Nanobody mutations against a Pseudomonas HEAT repeat protein

The surface our nanobody covers is a largely helical face of a HEAT repeat-containing protein from Pseudomonas, where hydrophobic side chains lie among polar and charged ones. None of these binders has been made or assayed, so every structure and outcome is a prediction.

Here is the target: MMNYQAPQPYNKRALEKAFASRDVKSICEALVSVALNDPDWRWAQSKCLEFLRNESPDVRGLAATCLGHIARIHRQLDKEKVLIALREHLDDNIISGQIADALDDIDMFLR

And here is the starting nanobody: QLQLVESGGGLVQAGGSLRLSCTASGRAVSMGWFRQGPGKEREFVARILLVFGLTYYADSVKGRFTISRDNAKNTLYLQMNSLKSEDTAVYYCAAVSFSSSGRYELYYSWGKGTRVTVSS

Predicted complex (target, then binder):
């Protein structure tokens, strides 16, 4: 009989430690990981909305992209709340492309 | 963008085992396996979050397939046990990475695929 290693349960502690850090790379890795894989789209959405206001434009831009991912993958998010948050960034020249892409994704997948 | 090269596909009898490999040209945030059976849409099989070590599986393969990695060789594996005819597909390695430009933009990379045929 083979030694079988059971699938690890989803462990949010490592992800929450990354989110609590001040490290742009760690935050960005956590955002992508959550948006692609977390079955709890509300938690993923809440993290993306939080980091959409981050001081780093790299973090803000990725958070916007990840909101589009949640819409694409789950076909569900709090559409009105997310649209309001994204539209607050329409004049952010650094991340305007990522905002537009996220708005397009939400329009396409959450009609 | 990463170059992804799959290997290990082939013909195997139902109930048998096969191990797929995928070598990546660089670092990724996540890597995984997708498959496309004849006349079907591409579907998720398994994924690993490389930074966090967490793994995810489609329900259809849980308990039978195991995803793993060898960081020294920059190689992802899919161990497929208890194979069924419905596992017949082209298996694609996929990766999500950040752009080399330093803006943390996402790039999605796909391999060319490796064919797995499960005979009864």
């Amino acid at each position: 009989m083979m030694n079988y290693q059971a699938p690890q349960p989803y462990n949010k502690r490592a992800l929450e430690k990354a989110f609590a850090s001040r490290d742009v790379k760690s935050i960005c890795e956590a955002l992508v990981s959550v948006a692609l894989n977390d079955p709890d789209w509300r938690w993923a959405q809440s993290k993306c909305l939080e980091f959409l206001r981050n001081e780093s434009p790299d973090v803000r831009g990725l958070a916007a992209t990840c909101l589009g991912h949640i819409a694409r993958i789950h076909r569900q998010l709090d559409k009105e709340k997310v649209l309001i948050a994204l539209r607050e960034h329409l004049d952010d020249n650094i991340i305007s492309g990522q905002i537009a892409d996220a708005l397009d994704d939400i329009d396409m997948f959450l009609r | 963008q990463l170059q992804l090269v799959e290997s290990g596909g082939g013909l195997v009898q139902a109930g048998g085992s096969l191990r797929l490999s995928c070598t990546a040209s660089g670092r990724a945030v996540s890597m995984g396996w997708f498959r496309q059976g004849p006349g079907k849409e591409r579907e998720f099989v398994a994924r690993i979050l490389l930074v966090f070590g967490l793994t995810y599986y489609a329900d259809s393969v849980k308990g039978r397939f195991t995803i793993s990695r060898d960081n020294a060789k920059n190689t992802l594996y899919l161990q497929m046990n208890s194979l069924k005819s419905e596992d017949t597909a082209v298996y694609y390695c996929a990766a999500v990475s950040f752009s080399s430009s330093g803006r943390y933009e996402l790039y999605y990379s796909w391999g060319k695929g490796t064919r797995v045929t499960v005979s009864s």

Numbering is sequential along each chain, with no antibody scheme. At the start, binder F52 lies against target A14, L15, A18, E29, A30 and S33, while binder F98 and Y104 cover a neighbouring patch around target C28. Each design is made from the best so far, the incumbent, and compared with it.

1. We begin with F98->Y/Y104->I, which is predicted to impair binding severely. In the incumbent, F98 rests on target C28, E29, V32 and L62, and Y104 on target V24, K25, C28 and D58. The mutant cannot be placed reliably. Burying a new hydroxyl or losing a broad ring could each be costly.

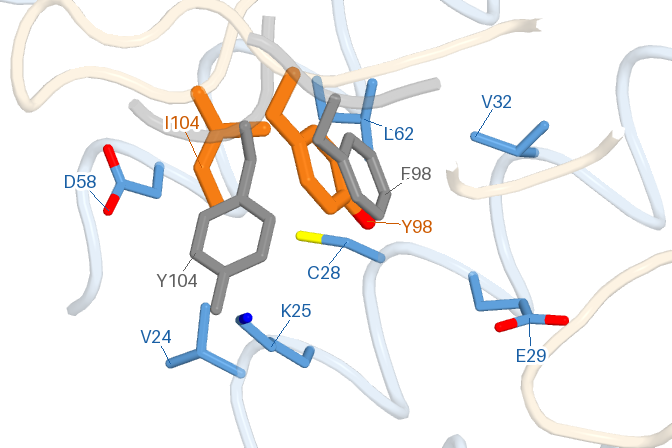
F98->Y/Y104->I near target K25, C28, V32 and D58, with old side chains gray, new ones orange and target residues blue. These views use one predicted model apiece and draw its polar contacts as dashes; the discussion ignores those that don't recur across predictions.

2. Y56->L/Y108->T is far inferior by the score. It removes the Y56 ring from target N37 and the tyrosine that hydrogen-bonds to target H69, and no dependable pose emerges. Threonine keeps a hydroxyl, but probably lacks the reach for that bond.

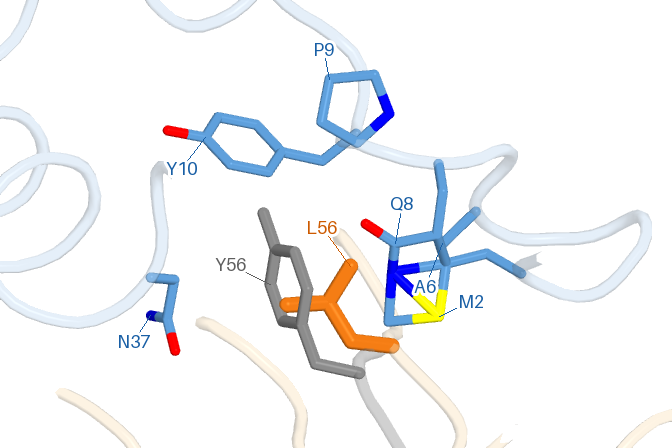
Y56->L, shown with target Q8, P9, Y10 and N37.

3. With V51->I/V96->G, predicted binding is greatly impaired. The incumbent's valines touch target E29 and L36, respectively. Isoleucine adds bulk and glycine removes a side chain, but with the new pose uncertain, we cannot say which matters.

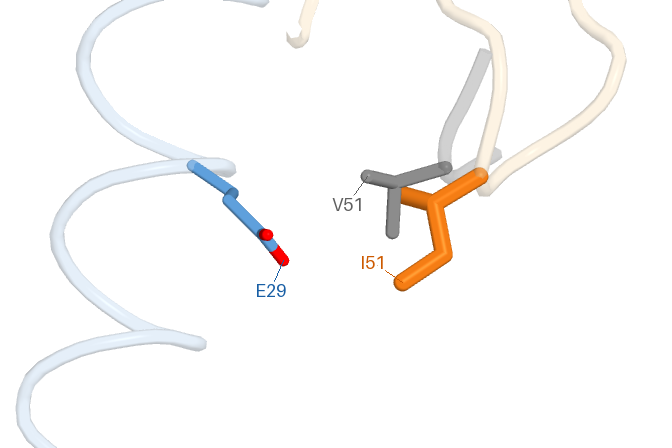
V51->I beside target E29, overlaid on the incumbent's pose.

4. L54->G is predicted to improve binding greatly, and this design becomes the incumbent. Leucine's packing against target N11 and L15 gives way to a backbone-to-backbone hydrogen bond between G54 and target Q8. Binder F52 gains a similar bond to target N11, while binder L49 and T55 pick up target Y10 and P7, respectively. Glycine's small size and flexibility plausibly let the binder's loop settle against the target's.

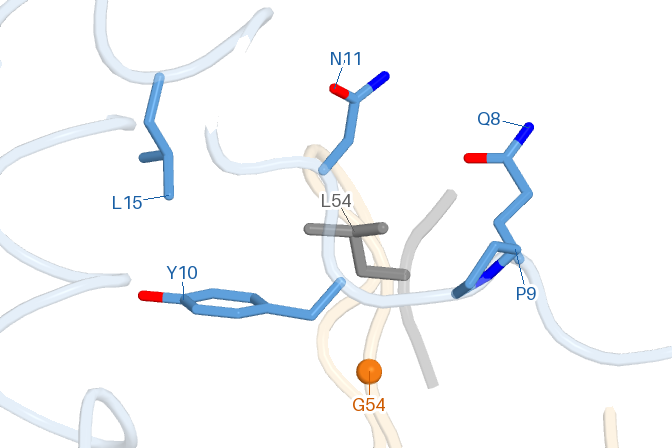
L54->G with target Q8, Y10, N11 and L15.

5. Next comes V29->N/L49->Y, far inferior by the score. The incumbent sets V29 against target V32, and L49 against target Y10, S33 and N37. The mutant has no trustworthy pose; asparagine may suit its hydrophobic neighbour poorly, or tyrosine may be too large.

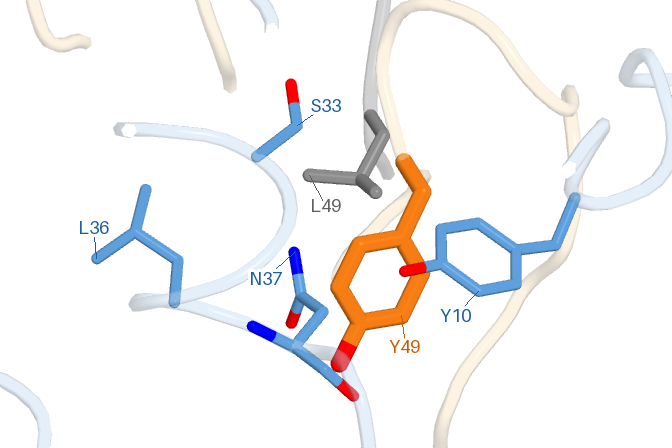
L49->Y near target Y10, S33 and N37, overlaid on the incumbent's pose.

6. F52->Y/Y104->L is predicted to impair binding sharply. Y52 keeps the backbone bond to target N11 but loses target A18 and S33, and L104 retains only target C28. The pose shifts, and binder R47 loses its hydrogen bond to target N37, as binder Y56 loses its packing there. Both mutated sites seem to fit less well, so neither takes the blame alone.

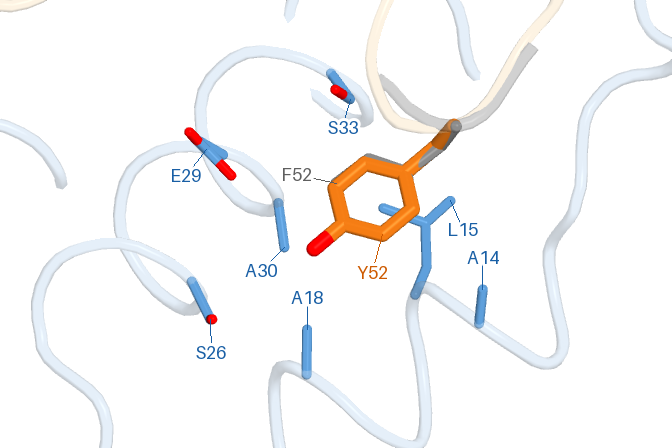
F52->Y among target A14, L15, A18, E29, A30 and S33.

7. L49->D/Y56->A is superior by the score, and both mutations carry forward. Position 49 trades packing on target Y10, S33 and N37 for a hydrogen bond to S33. Alanine only grazes target N37, where tyrosine both packs and bonds to the backbone, and binder V96 loses target L36. A small polar group may suit this polar edge well enough to offset those losses, though the mutations are not tested separately.

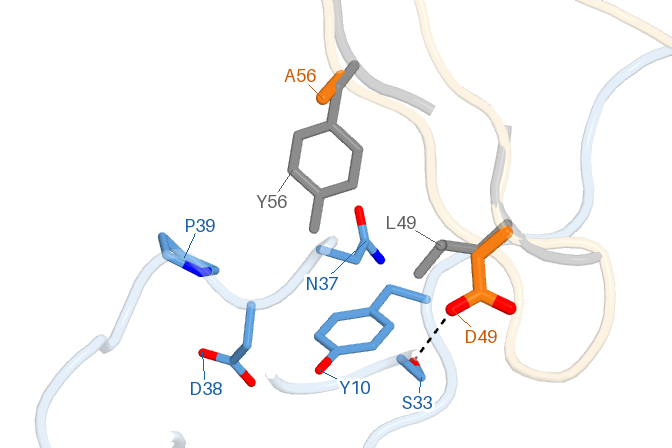
L49->D/Y56->A beside target Y10, S33 and N37.

8. V29->L/S30->E is predicted to improve binding, so it takes over as incumbent. The old side chains hardly reach the target. Now L29 packs against target V32 and E30 hydrogen-bonds to target N37. Binder R47 also gains packing on that asparagine, although binder Y108 loses packing on target H69. Longer side chains appear to close a gap, with the credit belonging to the pair.

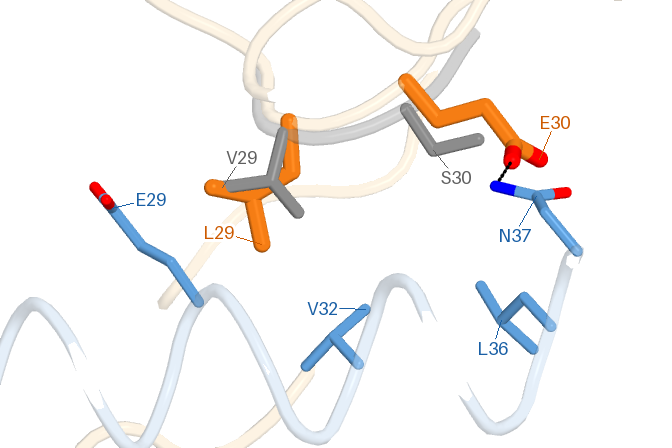
V29->L/S30->E with target E29, V32, L36 and N37.

9. By the score, E30->L/L106->K is inferior. Binder position 30 exchanges its hydrogen bond to target N37 for packing on target L36. K106 forms a salt bridge with target D101 but gives up leucine's hold on target V32 and L62, and nearby contacts rearrange. The new interactions apparently fail to repay the old.

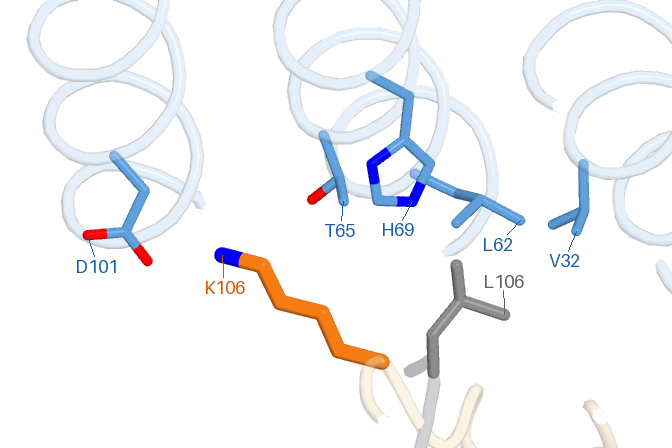
L106->K near target V32, L62 and D101.

10. F52->T, on its own, is predicted to impair binding severely. Phenylalanine spans the target's helical surface from A14, L15 and A18 across to E29, A30 and S33. With threonine there is no reliable pose, probably because a short, polar side chain cannot fill that space.

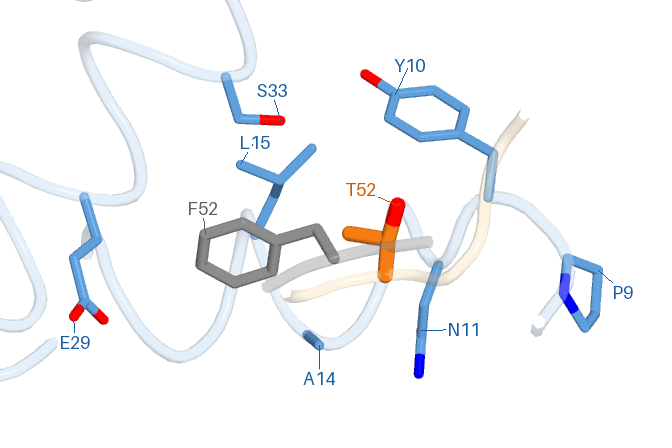
F52->T near target N11, A14, L15 and S33, overlaid on the incumbent's pose.

11. G53->K comes out far inferior by the score. Either residue only brushes the target loop at Q8 and P9. Yet with lysine, binder G54 loses its backbone bond to target Q8, and binder I48 leaves target P7. This suggests that glycine matters here for the loop shape it permits.

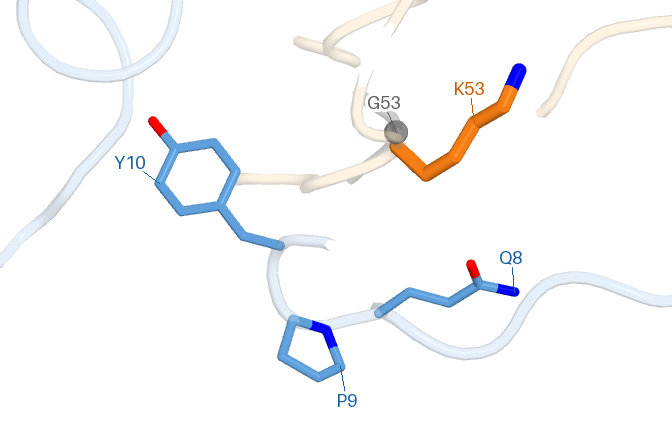
G53->K beside target Q8, P9 and Y10.

12. For L29->I/F98->V, predicted binding is heavily impaired. I29 still meets target V32 and adds target E29, whereas V98 makes no lasting contact, abandoning target C28, E29, V32 and L62. The missing ring is the likelier cause, although this pair cannot prove it.

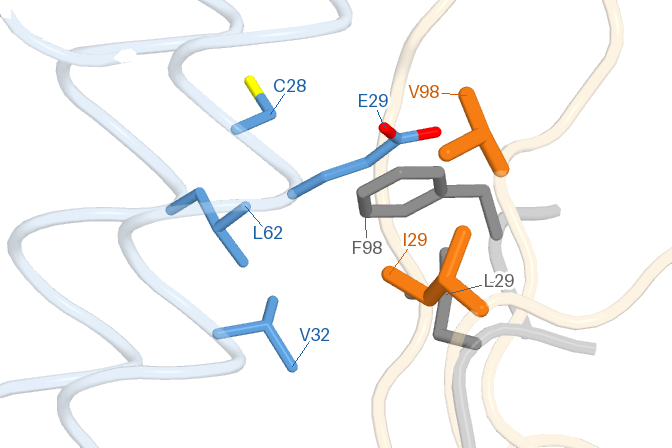
L29->I/F98->V with target C28, E29, V32 and L62.

13. D49->F/Y104->N is far inferior by the score. In the incumbent, D49 hydrogen-bonds to target S33 and N37, which a phenylalanine side chain cannot do. Asparagine, meanwhile, offers much less surface than Y104 to target V24, K25, C28 and D58. The mutant's placement remains unresolved.

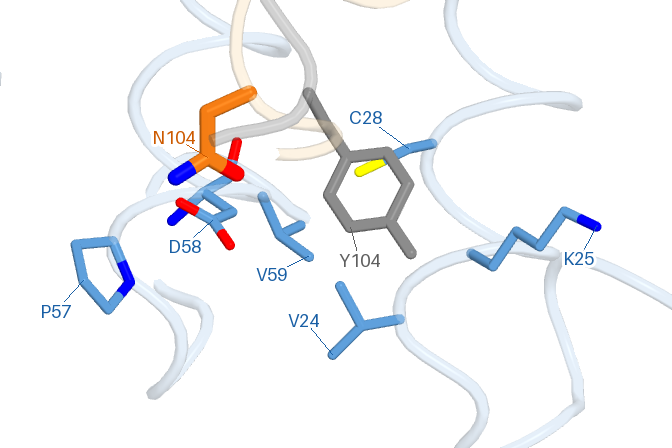
Y104->N near target V24, K25, C28 and D58, overlaid on the incumbent's pose.

14. Y104->G/Y108->R is predicted to impair binding greatly. Glycine removes the ring lying over target C28 and its neighbours, and arginine replaces the tyrosine bonded to target H69. No convincing pose results, and either loss could contribute.

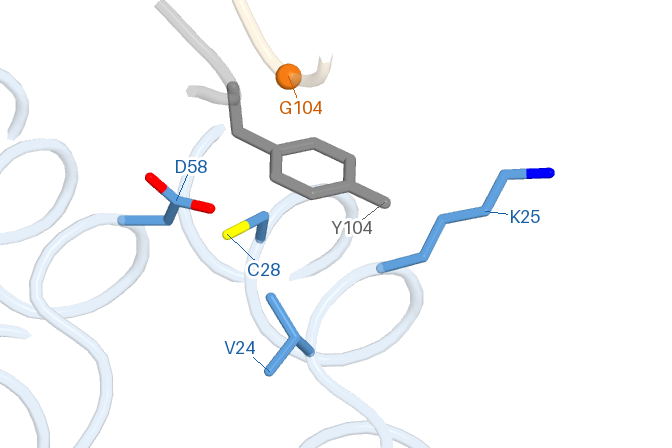
Y104->G on the incumbent's pose, with target V24, K25, C28 and D58.

15. By the score, R103->N/Y104->D is far inferior. The incumbent's R103 makes a salt bridge with target D58 and a hydrogen bond to the backbone of target I94. The mutations remove that positive charge and replace the adjacent ring with an acid. Repulsion from target D58 is plausible, but there is no reliable pose to check.

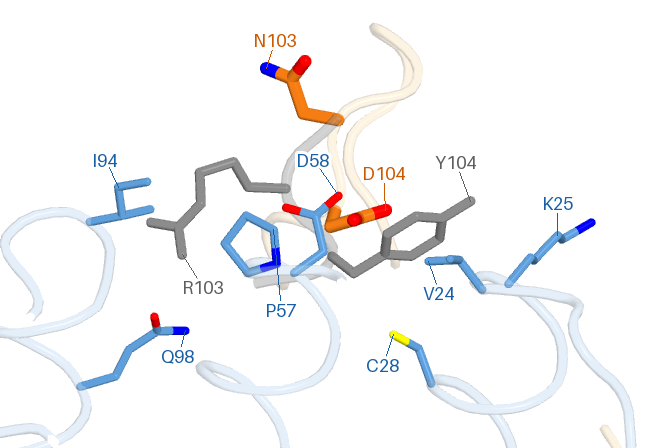
R103->N/Y104->D near target C28, D58 and I94, overlaid on the incumbent's pose.

16. G54->S/Y104->R is predicted to impair binding strongly, and its pose is uncertain. Serine might disturb the backbone geometry that lets G54 bond to target Q8. Arginine could in principle pair with target D58, but may be a poor substitute for tyrosine's packing.

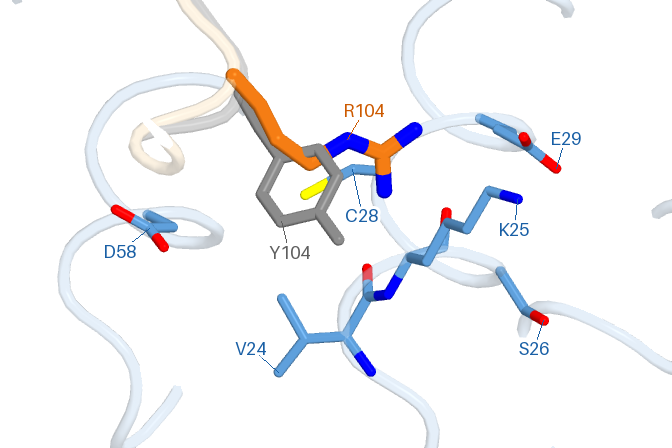
Y104->R on the incumbent's pose, with target K25, C28, E29 and D58.

The highest-ranked variant is therefore design 8, which carries V29->L/S30->E/L49->D/L54->G/Y56->A and is far superior to the start by the score.

Its sequence is: QLQLVESGGGLVQAGGSLRLSCTASGRALEMGWFRQGPGKEREFVARIDLVFGGTAYADSVKGRFTISRDNAKNTLYLQMNSLKSEDTAVYYCAAVSFSSSGRYELYYSWGKGTRVTVSS

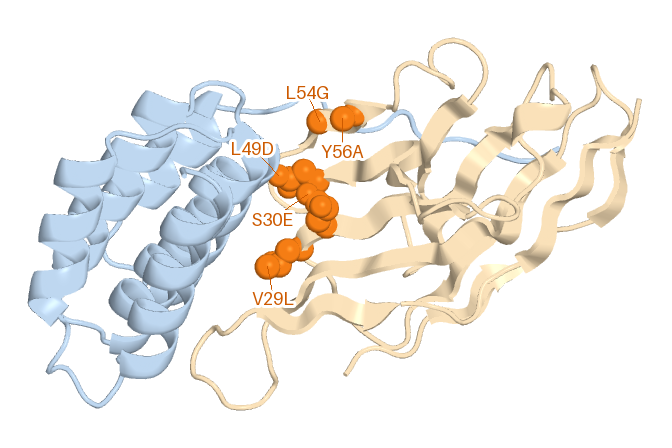
The whole final complex, with the target pale blue, the binder pale orange and side chains that differ from the start as orange spheres.

So what does this target want? On its helices, the predictions favor broad aromatic side chains: binder F52 between target L15 and A30, F98 over target V32 and L62, and Y104 over target V24 and C28. The evidence is most direct for F52, since the other two change only alongside another mutation. Leucines at binder 29 and 106 extend the hydrophobic cover of target V32.

Beside the target's N-terminal loop, the predictions favor glycine at binder 53 and 54, with the two backbones hydrogen-bonding directly. Around the edges, they favor matched polar groups: binder D49 and E30 at target S33 and N37, binder R103 at target D58, and binder Y108 at target H69, all judged from paired mutations.

They argue against shrinking the rings at binder 52, 98 and 104, adding hydroxyls to those phenylalanines, placing an aromatic at 49, trading the packing at 106 for a charge, or putting long side chains on the glycine turn.